# Sequence Changes in a Minibinder Against an IrrE N-terminal-like Domain Protein

The target is an IrrE N-terminal-like domain-containing protein from Bacteria.

Target sequence: MKLDELKKMLINKTPEQIIELIGMKDVPIDIKTILRNKFNIKIDEKREWEKLALDGCVYLEKGYPEIWLNNTVSEVRQSFTLAHELGHIVNDILPNPENYQGPIKDDFNTLYRNGISNSMERRANDFAARFLMPAKFIAKEARKLTESPDFEEIGLEEFIKRMANRFRVSYDAMKYRLINLGYLDKEKI

Starting design, a 66-residue minibinder: MDLDEKVLKKTRSSVGFGEDGIEKLEEIFEEIMKNGDDLTDEEKQELRDVFNLLKFLLEKQIKEAQ

The two are predicted to dock like this:
Amino acid sequence: MKLDELKKMLINKTPEQIIELIGMKDVPIDIKTILRNKFNIKIDEKREWEKLALDGCVYLEKGYPEIWLNNTVSEVRQSFTLAHELGHIVNDILPNPENYQGPIKDDFNTLYRNGISNSMERRANDFAARFLMPAKFIAKEARKLTESPDFEEIGLEEFIKRMANRFRVSYDAMKYRLINLGYLDKEKI
Amino acid sequence: MDLDEKVLKKTRSSVGFGEDGIEKLEEIFEEIMKNGDDLTDEEKQELRDVFNLLKFLLEKQIKEAQ
């Protein structure tokens, strides 16, 4: 797959539209398999960039997106990082690929100064949460839990834990998602 | 796709905390389904799932505040 084909597929798409496009119907959302098999995006775990104090980064390698992933952190954190970098690909790189050319290994500060802002980071985090925890799937998985014979006995904390486990996200990520969607009142928690 | 999220946020902004909020939530759901002639069966089920989760979690939050 070439950059123009990836751009045609993903540009101007929301996380929800991408989930629909790739035909994803079940949780957990396997971000590694999606990146590799649906988008032909290489995930490099072998570069020794852990000293940069980063969880991951995305760049153009030979004109095509590639992600470096810090694999010394939990699988759940790695998955969120990958979804975050996909957010940058969709919203930042594909619209302006000329701004992200060149080797990131030798000039990380130049890439950061030229292309990444606080608003871009917030957008990428929002993208990641929506991609890994689609509202449609949250409601559907919650229905499955209410079909369990013990569902009336579980408390709010246990409900969040079970939902986080189904999506393979952290407890805090699921709690925040439920608050942001309006299912939980932040002031009462 | 965004239907579930938009309906959820609009519904939640109209619903207060407490038993009166549960009654308001049920009224909103009935009105949505009554006016939903152009919704597919799948879309109706998606909205039912959203409503049921809202009600379940509102009930749990009320109980745990007591």

Every structure and every outcome below is a prediction model's view of the interface; none is a laboratory measurement.

## 1. R12->F with V50->G

The first variant carries two substitutions in the binder. R12, in helix 1, uses its side chain to hydrogen-bond to the backbone of the target's G182 and rests against that residue. V50, in helix 3, makes only slight contact with target residues A139 and Y183.

R12->F, V50->G vs. the working design: predicted weaker. The starting design stays in place.

F12 lies against target G182 and D185, while G50 keeps the same slight contacts as V50. Binder L53 also reaches target I138. A likely reason for the loss is that phenylalanine replaces neither the hydrogen bond nor the positive charge of arginine, here beside an acidic residue.

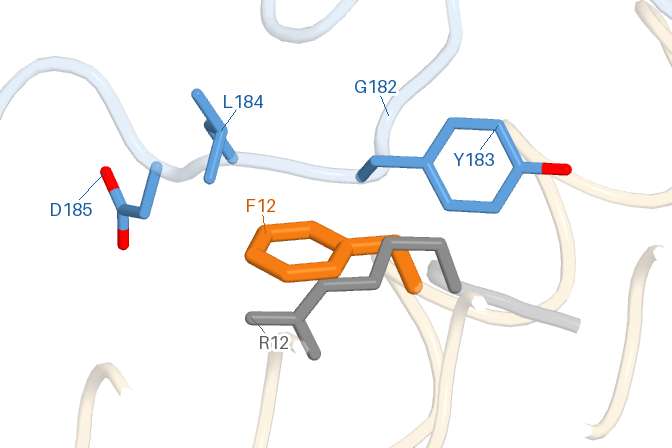
Close-up of R12->F, with the old side chain in gray, the new one in orange and target residues G182, Y183, L184 and D185 in blue. The close-ups each come from a single predicted structure, whose polar contacts are dashed; some don't hold up in repeat predictions, and the text doesn't count them.

## 2. F56->M with E64->D

Both substitutions fall in binder helix 3. F56 sits against two target phenylalanines, F151 and F159. E64 contacts target L156 and hydrogen-bonds through its side chain to that residue's backbone.

For the binder in complex with the target, the F56->M, E64->D variant is predicted to be a strongly affinity-reducing change. The working design is unchanged.

M56 leaves both phenylalanines and touches target T146 instead. D64 has only a light contact with L156, and its hydrogen bond is gone. Binder R12 gains a salt bridge with target D185, and K60 shifts its bonding from the backbone of E152 to that of F151. The loss probably reflects the missing aromatic contact, the shorter acid, or both; the pair does not separate them.

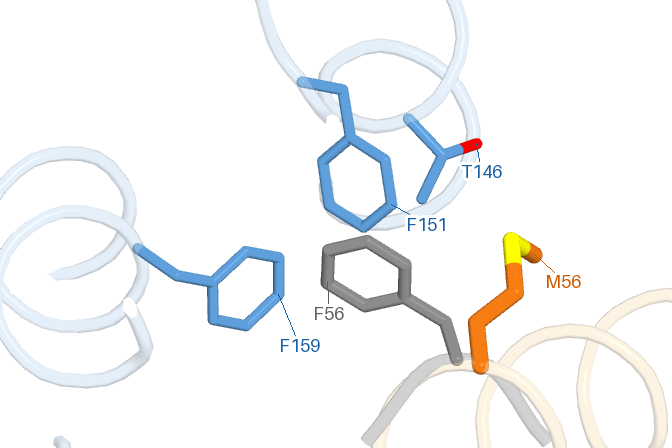
Close-up of F56->M with target residues T146, F151 and F159.

## 3. F17->V with L57->K

F17, in the loop after binder helix 1, contacts target K188. L57, in helix 3, lies among target residues F159, Y183 and L184.

The F17->V, L57->K variant is thought to leave this binder far less able to bind the target, so the working design carries on unchanged.

The model finds no placement of this variant that it trusts, which leaves no new contacts to interpret. A plausible cause is the lysine at position 57, which puts a charge where a nonpolar side chain had met largely nonpolar and aromatic residues.

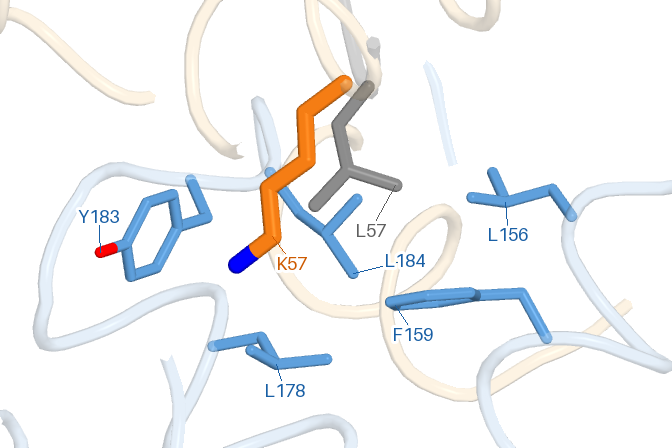
Close-up of L57->K, the variant laid onto the earlier design's pose, with target residues F159, L178, Y183, L184 and L156.

## 4. D49->I with L54->A

D49, in binder helix 3, contacts target A139 and R143 and forms a salt bridge with R143. L54, in the same helix, rests on target Y183.

Mutant D49->I, L54->A; target binding is predicted to be greatly diminished. Neither substitution is kept.

I49 holds on to A139 but loses R143 altogether. A54 still meets Y183, though with a smaller side chain. Binder L53 also loses target F159, while L8 gains G182, R12 gains a salt bridge with D185 and V50 gains fuller contact with Y183. Those additions evidently do not compensate. The lost charge pairing with R143 is a reasonable suspect, but the trimmed leucine may contribute.

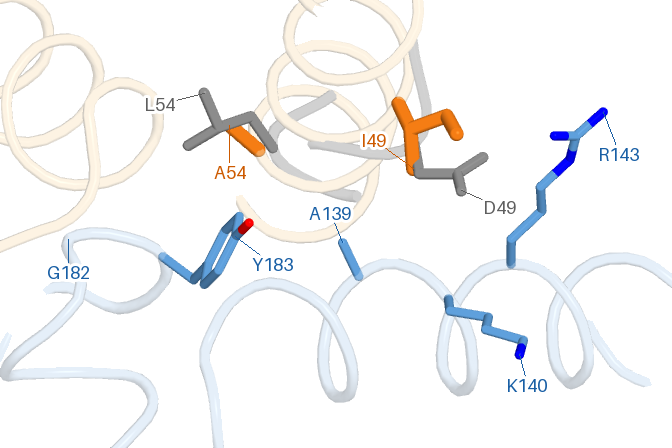
Close-up of D49->I and L54->A with target residues A139, K140, R143, G182 and Y183.

## 5. K60->Y with Q61->K

These neighbors lie toward the end of binder helix 3. The K60 side chain hydrogen-bonds to the backbone of target E152 and I154. The Q61 side chain does the same with the backbone of Y183 and D185, and also contacts L184.

The predicted binding call for K60->Y, Q61->K against the target is a large loss, and the working design remains as it was.

Y60 now contacts target G155 and L156, and K61 forms salt bridges with D185 and E187. Binder F17 loses K188, and E64 loses its hydrogen bond to the backbone of L156. The new charge pairs appear to be a poor exchange for several hydrogen bonds to the target's backbone.

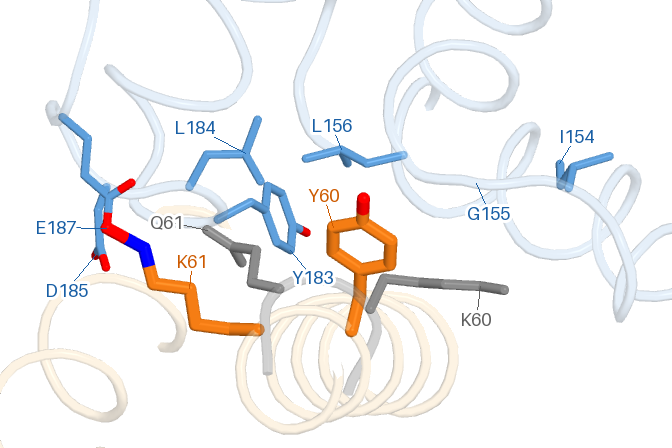
Close-up of K60->Y and Q61->K with target residues I154, G155, L156, Y183, L184, D185 and E187.

## 6. D49->W with E64->L

Position 49 changes again, this time to a large aromatic. In the working design, D49 contacts target A139 and pairs its charge with R143. E64 contacts L156 and hydrogen-bonds to its backbone.

D49->W, E64->L vs. the working design: predicted weaker. The variant is set aside.

W49 covers more of the target, contacting A139, K140 and R143, but has no charge to pair with the arginine. L64 keeps just a light contact with L156, and binder V50 moves more firmly against Y183. Both substitutions remove an acidic side chain that had a specific partner, which may outweigh the added surface.

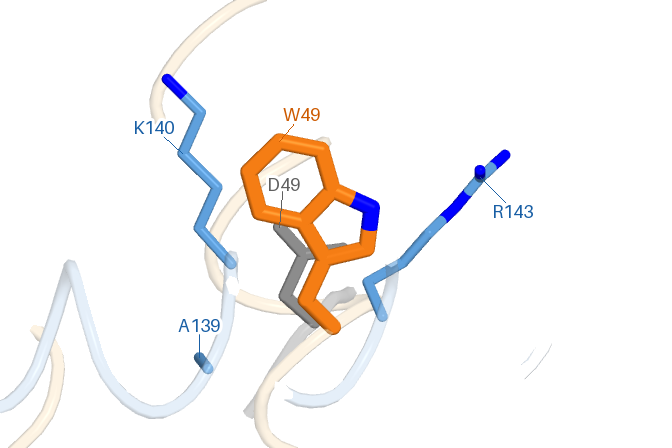
Close-up of D49->W with target residues A139, K140 and R143.

## 7. D4->L with V50->G

D4, near the start of binder helix 1, makes slight contact with target K136. V50, in helix 3, lightly touches A139 and Y183.

For the binder in complex with the target, the D4->L, V50->G variant is predicted to be an affinity-enhancing change. Both substitutions enter the working design.

L4 settles against target A135, and G50 keeps the slight contacts of V50. Elsewhere in helix 1, E5 gains a salt bridge with target R177 and K9 gains contact and a hydrogen bond with N180, while L8 loses L181. Leucine probably suits the alanine surface better than a charged aspartate does, although the part played by G50 is not isolated.

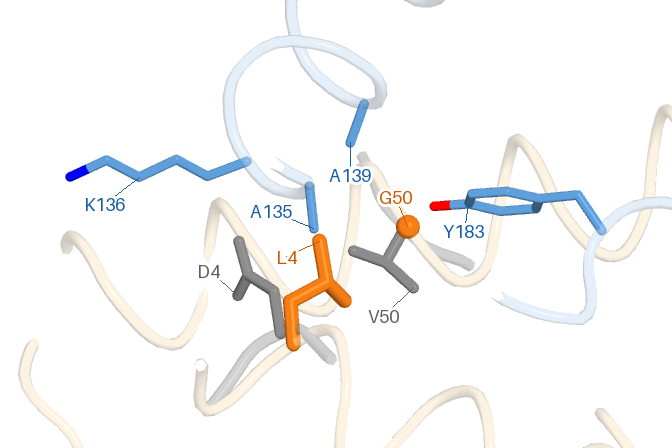
Close-up of D4->L and V50->G with target residues A135, K136, A139 and Y183.

## 8. K60->Q with Q61->R

In the new working design, K60 still hydrogen-bonds to the backbone of target E152 and I154, and now contacts L156. Q61 hydrogen-bonds to the backbone of Y183 and D185 and contacts L156 and L184.

The K60->Q, Q61->R variant is thought to leave this binder far less able to bind the target. The working design keeps K60 and Q61.

Q60 has only light contact with I154 and G155. R61 forms a salt bridge with D185 but also brings its positive charge near target K188. Binder K9 loses N180, and E64 loses its hydrogen bond to L156. As with the earlier change at both positions, a gained salt bridge seems not to repay the lost backbone hydrogen bonds.

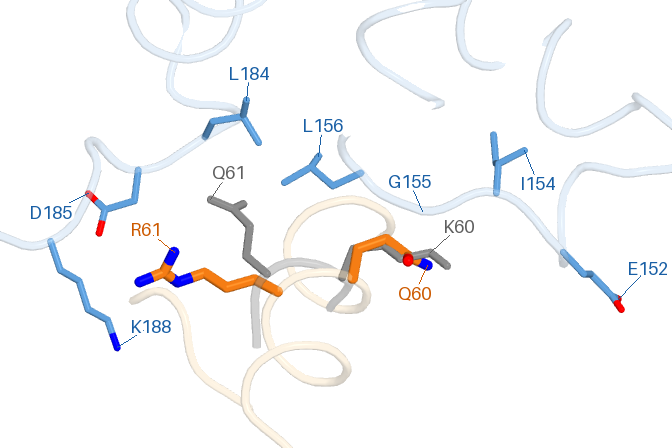
Close-up of K60->Q and Q61->R with target residues E152, I154, G155, L156, L184, D185 and K188.

## 9. F17->E with K60->Y

F17, in the binder loop, contacts target K188. K60, in helix 3, hydrogen-bonds to the backbone of E152 and I154 and touches L156.

Mutant F17->E, K60->Y; target binding is predicted to be diminished. The working design does not change.

E17 has only a slight contact with K188, despite their opposite charges. Y60 contacts G155 and L156 and hydrogen-bonds to the backbone of L156. Binder R12 and E64 lose their own backbone hydrogen bonds, to G182 and L156 respectively, and Q61 loses contact with L156. The likeliest reading is a net loss of polar anchoring, with the two substitutions' shares unresolved.

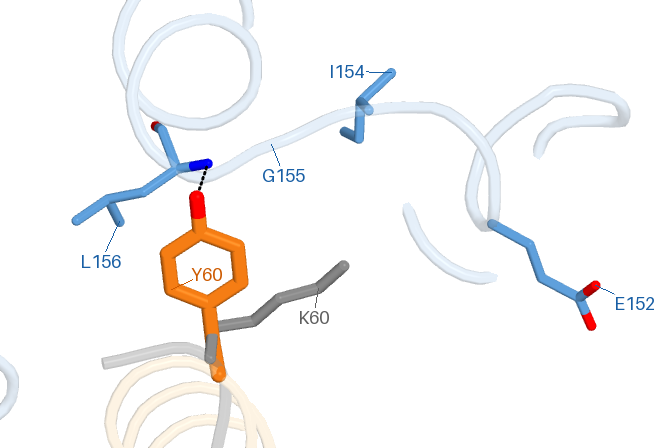
Close-up of K60->Y with target residues E152, I154, G155 and L156.

## 10. R12->F with F17->V

R12->F returns, now beside a change in the loop. R12 contacts target G182 and hydrogen-bonds to its backbone, and F17 contacts K188.

The predicted binding call for R12->F, F17->V against the target is a loss. R12 and F17 are retained.

F12 lies against G182 and D185, as it did in the first variant, and V17 has slight contact with D185 and K188. Farther away, binder Q61 and E64 both lose contact with target L156. Loss of the arginine's hydrogen bond is again a likely contributor, but the smaller side chain at position 17 could also matter.

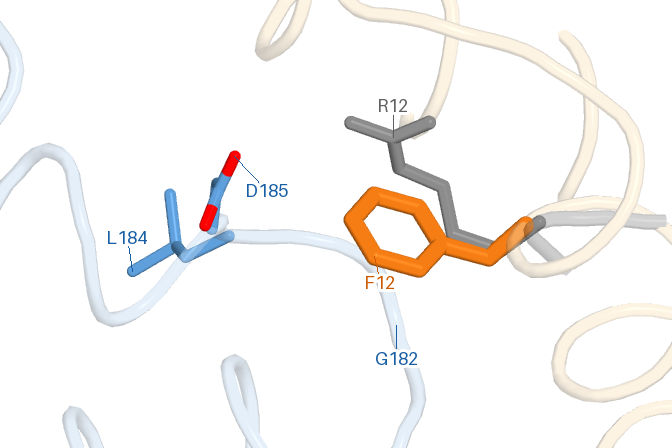
Close-up of R12->F with target residues G182, L184 and D185.

## 11. Q61->Y with E64->Y

Two tyrosines enter binder helix 3. Q61 hydrogen-bonds to the backbone of target Y183 and D185 and contacts L156 and L184. E64 contacts L156 and hydrogen-bonds to its backbone.

Q61->Y, E64->Y vs. the working design: predicted far weaker. Neither tyrosine is carried forward.

Y61 turns to K188, which it contacts and hydrogen-bonds, while Y64 contacts G155. Binder E46 gains a salt bridge with target K136, but K9 loses N180 and K60 loses contact with L156. Tyrosine can hydrogen-bond, yet here neither copy recovers the backbone bonds of the residue it replaces, which may explain the drop.

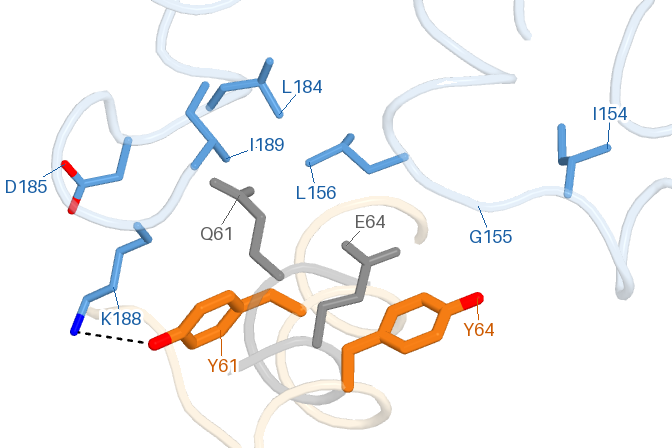
Close-up of Q61->Y and E64->Y with target residues I154, G155, L156, L184, D185, K188 and I189.

## 12. E5->D with F17->Y

E5, in binder helix 1, contacts target L181 and forms a salt bridge with R177, but also lies near the like-charged E16. F17 contacts K188 from the loop.

For the binder in complex with the target, the E5->D, F17->Y variant is predicted to be an affinity-neutral change. The working design stays as it is.

D5 keeps L181 but loses the salt bridge, and also moves out of E16's neighborhood. Y17 contacts D185 rather than K188, and binder K9 loses N180. Less repulsion may offset the lost salt bridge, but the contacts alone do not settle why the overall prediction holds steady.

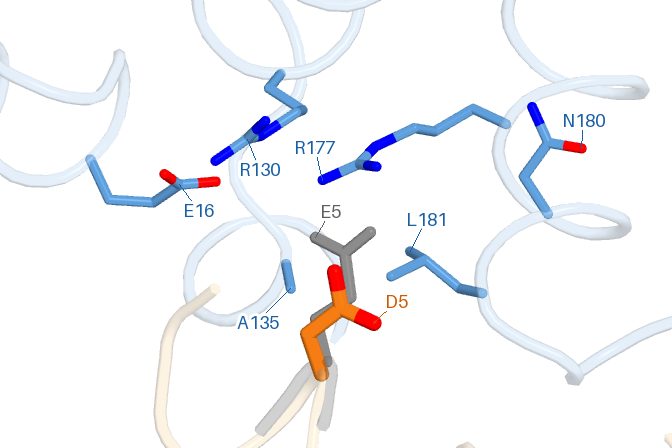
Close-up of E5->D with target residues E16, R130, A135, R177, N180 and L181.

## 13. Q61->R with E64->A

Arginine is placed at position 61 again, with a different partner. Q61 hydrogen-bonds to the backbone of Y183 and D185 and contacts L156 and L184. E64 contacts L156 and hydrogen-bonds to its backbone.

The Q61->R, E64->A variant is thought to leave this binder less able to bind the target. The working design keeps both original residues.

R61 contacts D185 and forms salt bridges with D185 and E187. A64 has no lasting contact with the target. Binder K9 loses its hydrogen bond to N180, and K60 loses contact with L156. The new charge pairs again coincide with lost backbone hydrogen bonds, and alanine is too small and nonpolar to do the work of E64.

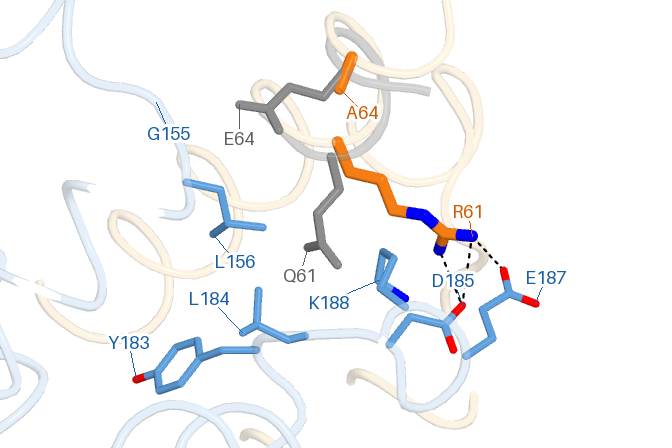
Close-up of Q61->R and E64->A with target residues G155, L156, Y183, L184, D185, E187 and K188.

## 14. D2->E with E46->Q

D2, in the binder's opening loop, touches target E16. E46, in helix 3, contacts target K136.

Mutant D2->E, E46->Q; target binding is predicted to be preserved. The working design continues without either substitution.

E2 reaches farther, contacting E16 and K136 and hydrogen-bonding to the backbone of K136, but its charge sits close to that of E16. Q46 retains its contact with K136. The extra hydrogen bond and the like-charge approach may roughly cancel.

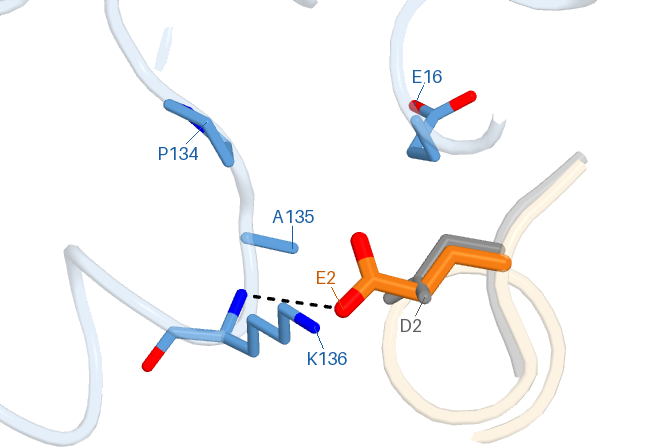
Close-up of D2->E with target residues E16, P134, A135 and K136.

## 15. F17->M with L53->E

F17 now makes its familiar contact with target K188. L53, in the middle of binder helix 3, lies against A142, F159 and Y183.

The predicted binding call for F17->M, L53->E against the target is a large loss. The working design keeps both residues.

No dependable placement emerges for this variant, so its contacts cannot be compared. Putting a negative charge where leucine had met alanine and two aromatic residues is a plausible cause, though F17->M is not tested separately.

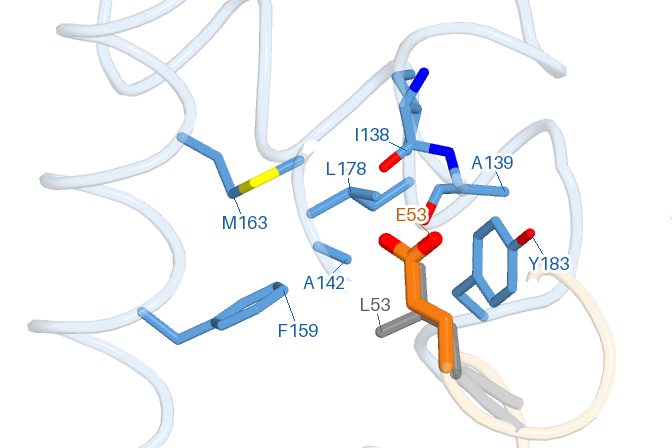
Close-up of L53->E, the variant laid onto the earlier design's pose, with target residues I138, A139, A142, F159, M163, L178 and Y183.

## 16. L8->I with N52->M

L8, in binder helix 1, contacts target Y183. N52, in helix 3, has no lasting contact with the target.

L8->I, N52->M vs. the working design: predicted stronger. Both substitutions are carried forward.

I8 keeps Y183, and M52 adds contacts with target R143 and T146. L4 extends to K136, and K9 now hydrogen-bonds to the backbone of N180 rather than its side chain. In exchange, D2 loses contact with E16 and E5 loses its salt bridge with R177. The longer, nonpolar methionine probably helps by filling a place where asparagine contributed little, but the isoleucine may share in the gain.

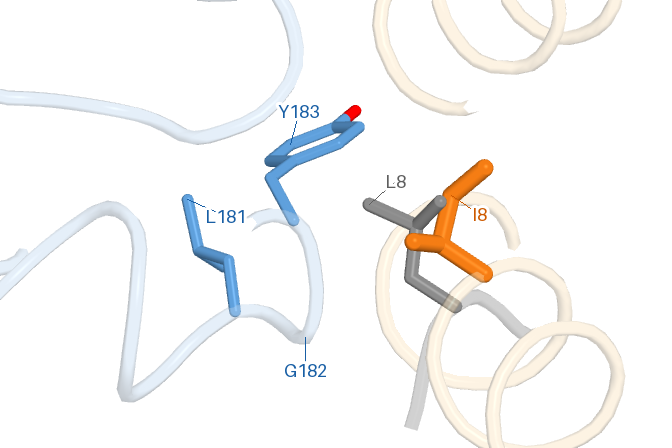
Close-up of L8->I with target residues L181, G182 and Y183.

## 17. R12->F with F17->V

This pair appeared earlier and is now placed on the updated working design. Here R12 forms a salt bridge with target D185, and F17 only grazes D185.

For the binder in complex with the target, the R12->F, F17->V variant is predicted to be a strongly affinity-reducing change. The working design is retained.

F12 contacts G182, L184 and D185, V17 contacts K188, and binder I8 gains G182. Even so, the R12 salt bridge disappears, as does E64's hydrogen bond to the backbone of L156. More contact without the matching charge appears to be a poor trade here.

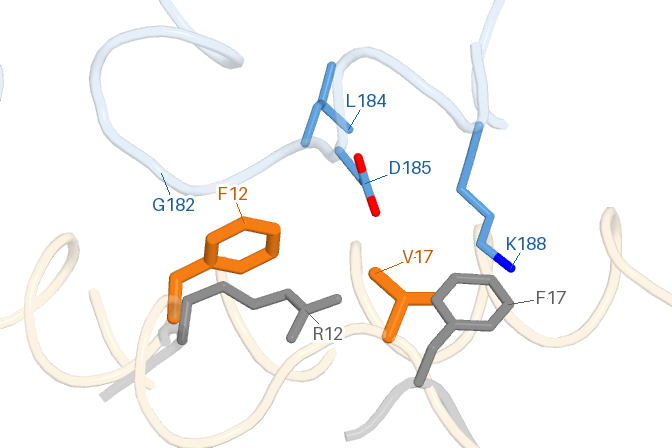
Close-up of R12->F and F17->V with target residues G182, L184, D185 and K188.

## 18. L53->N with L57->D

Both substitutions strike the nonpolar face of binder helix 3. L53 contacts target A142, F159 and Y183, and L57 contacts F159, Y183 and L184.

The L53->N, L57->D variant is thought to leave this binder far less able to bind the target. Neither substitution is adopted.

The model again offers no placement worth reading in detail. Replacing two neighboring leucines with a polar and a charged residue probably removes much of the nonpolar contact around F159 and Y183.

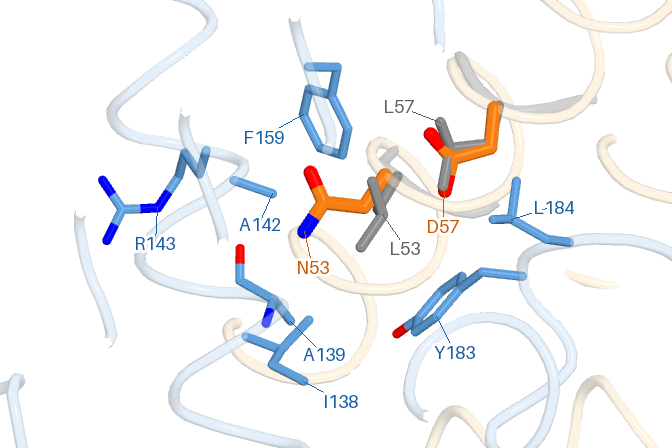
Close-up of L53->N and L57->D, the variant laid onto the earlier design's pose, with target residues I138, A139, A142, R143, F159, Y183 and L184.

## The final design

The best design overall carries D4->L, L8->I, V50->G and N52->M. It is predicted to bind far better than the starting design, and its modelled interface is confident.

Final design: MDLLEKVIKKTRSSVGFGEDGIEKLEEIFEEIMKNGDDLTDEEKQELRDGFMLLKFLLEKQIKEAQ

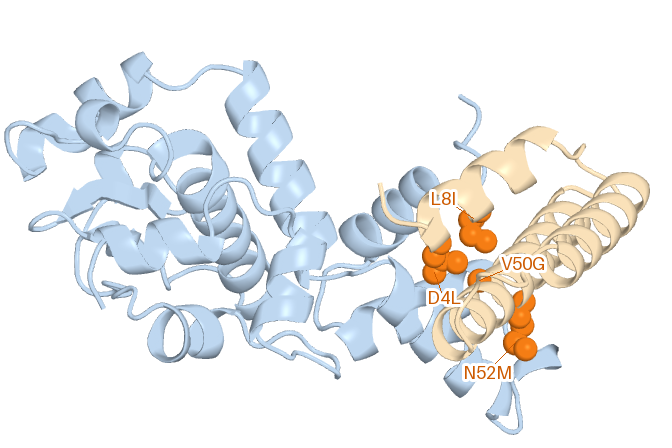
The whole final complex, with the target in pale blue, the binder in pale orange and the side chains that differ from the start as orange spheres.

## What this target wants from a binder

The predictions favor a nonpolar core on binder helix 3. L53 and L57 should stay nonpolar, since they meet target F159 and Y183; every variant with a polar or charged residue at either position is predicted to fare far worse. F56 and L54 also serve this surface, though their changes were tested only alongside others.

Around that core, the predictions favor side chains with specific polar partners. K60, Q61 and E64 hydrogen-bond to the target's backbone, and every replacement tried at these positions belongs to a variant predicted to be weaker. New salt bridges from position 61 to D185 or E187 do not rescue those variants. D49 is best kept acidic opposite R143, and R12 is best kept positive near D185. These lessons carry some doubt, because the substitutions were always made in pairs.

At the edges, nonpolar side chains look useful where the original residue did little: leucine at position 4 beside A135 and K136, and methionine at position 52 beside R143 and T146. Glycine at 50 and isoleucine at 8 are compatible with the improved designs, but their own effects are unknown. Positions 2, 5 and 46 tolerate the conservative changes tried, and position 17 accepts tyrosine in a neutral pair.

What to avoid, on these predictions, is charge in the leucine core, and trading a specific hydrogen bond or charge pair for mere extra contact.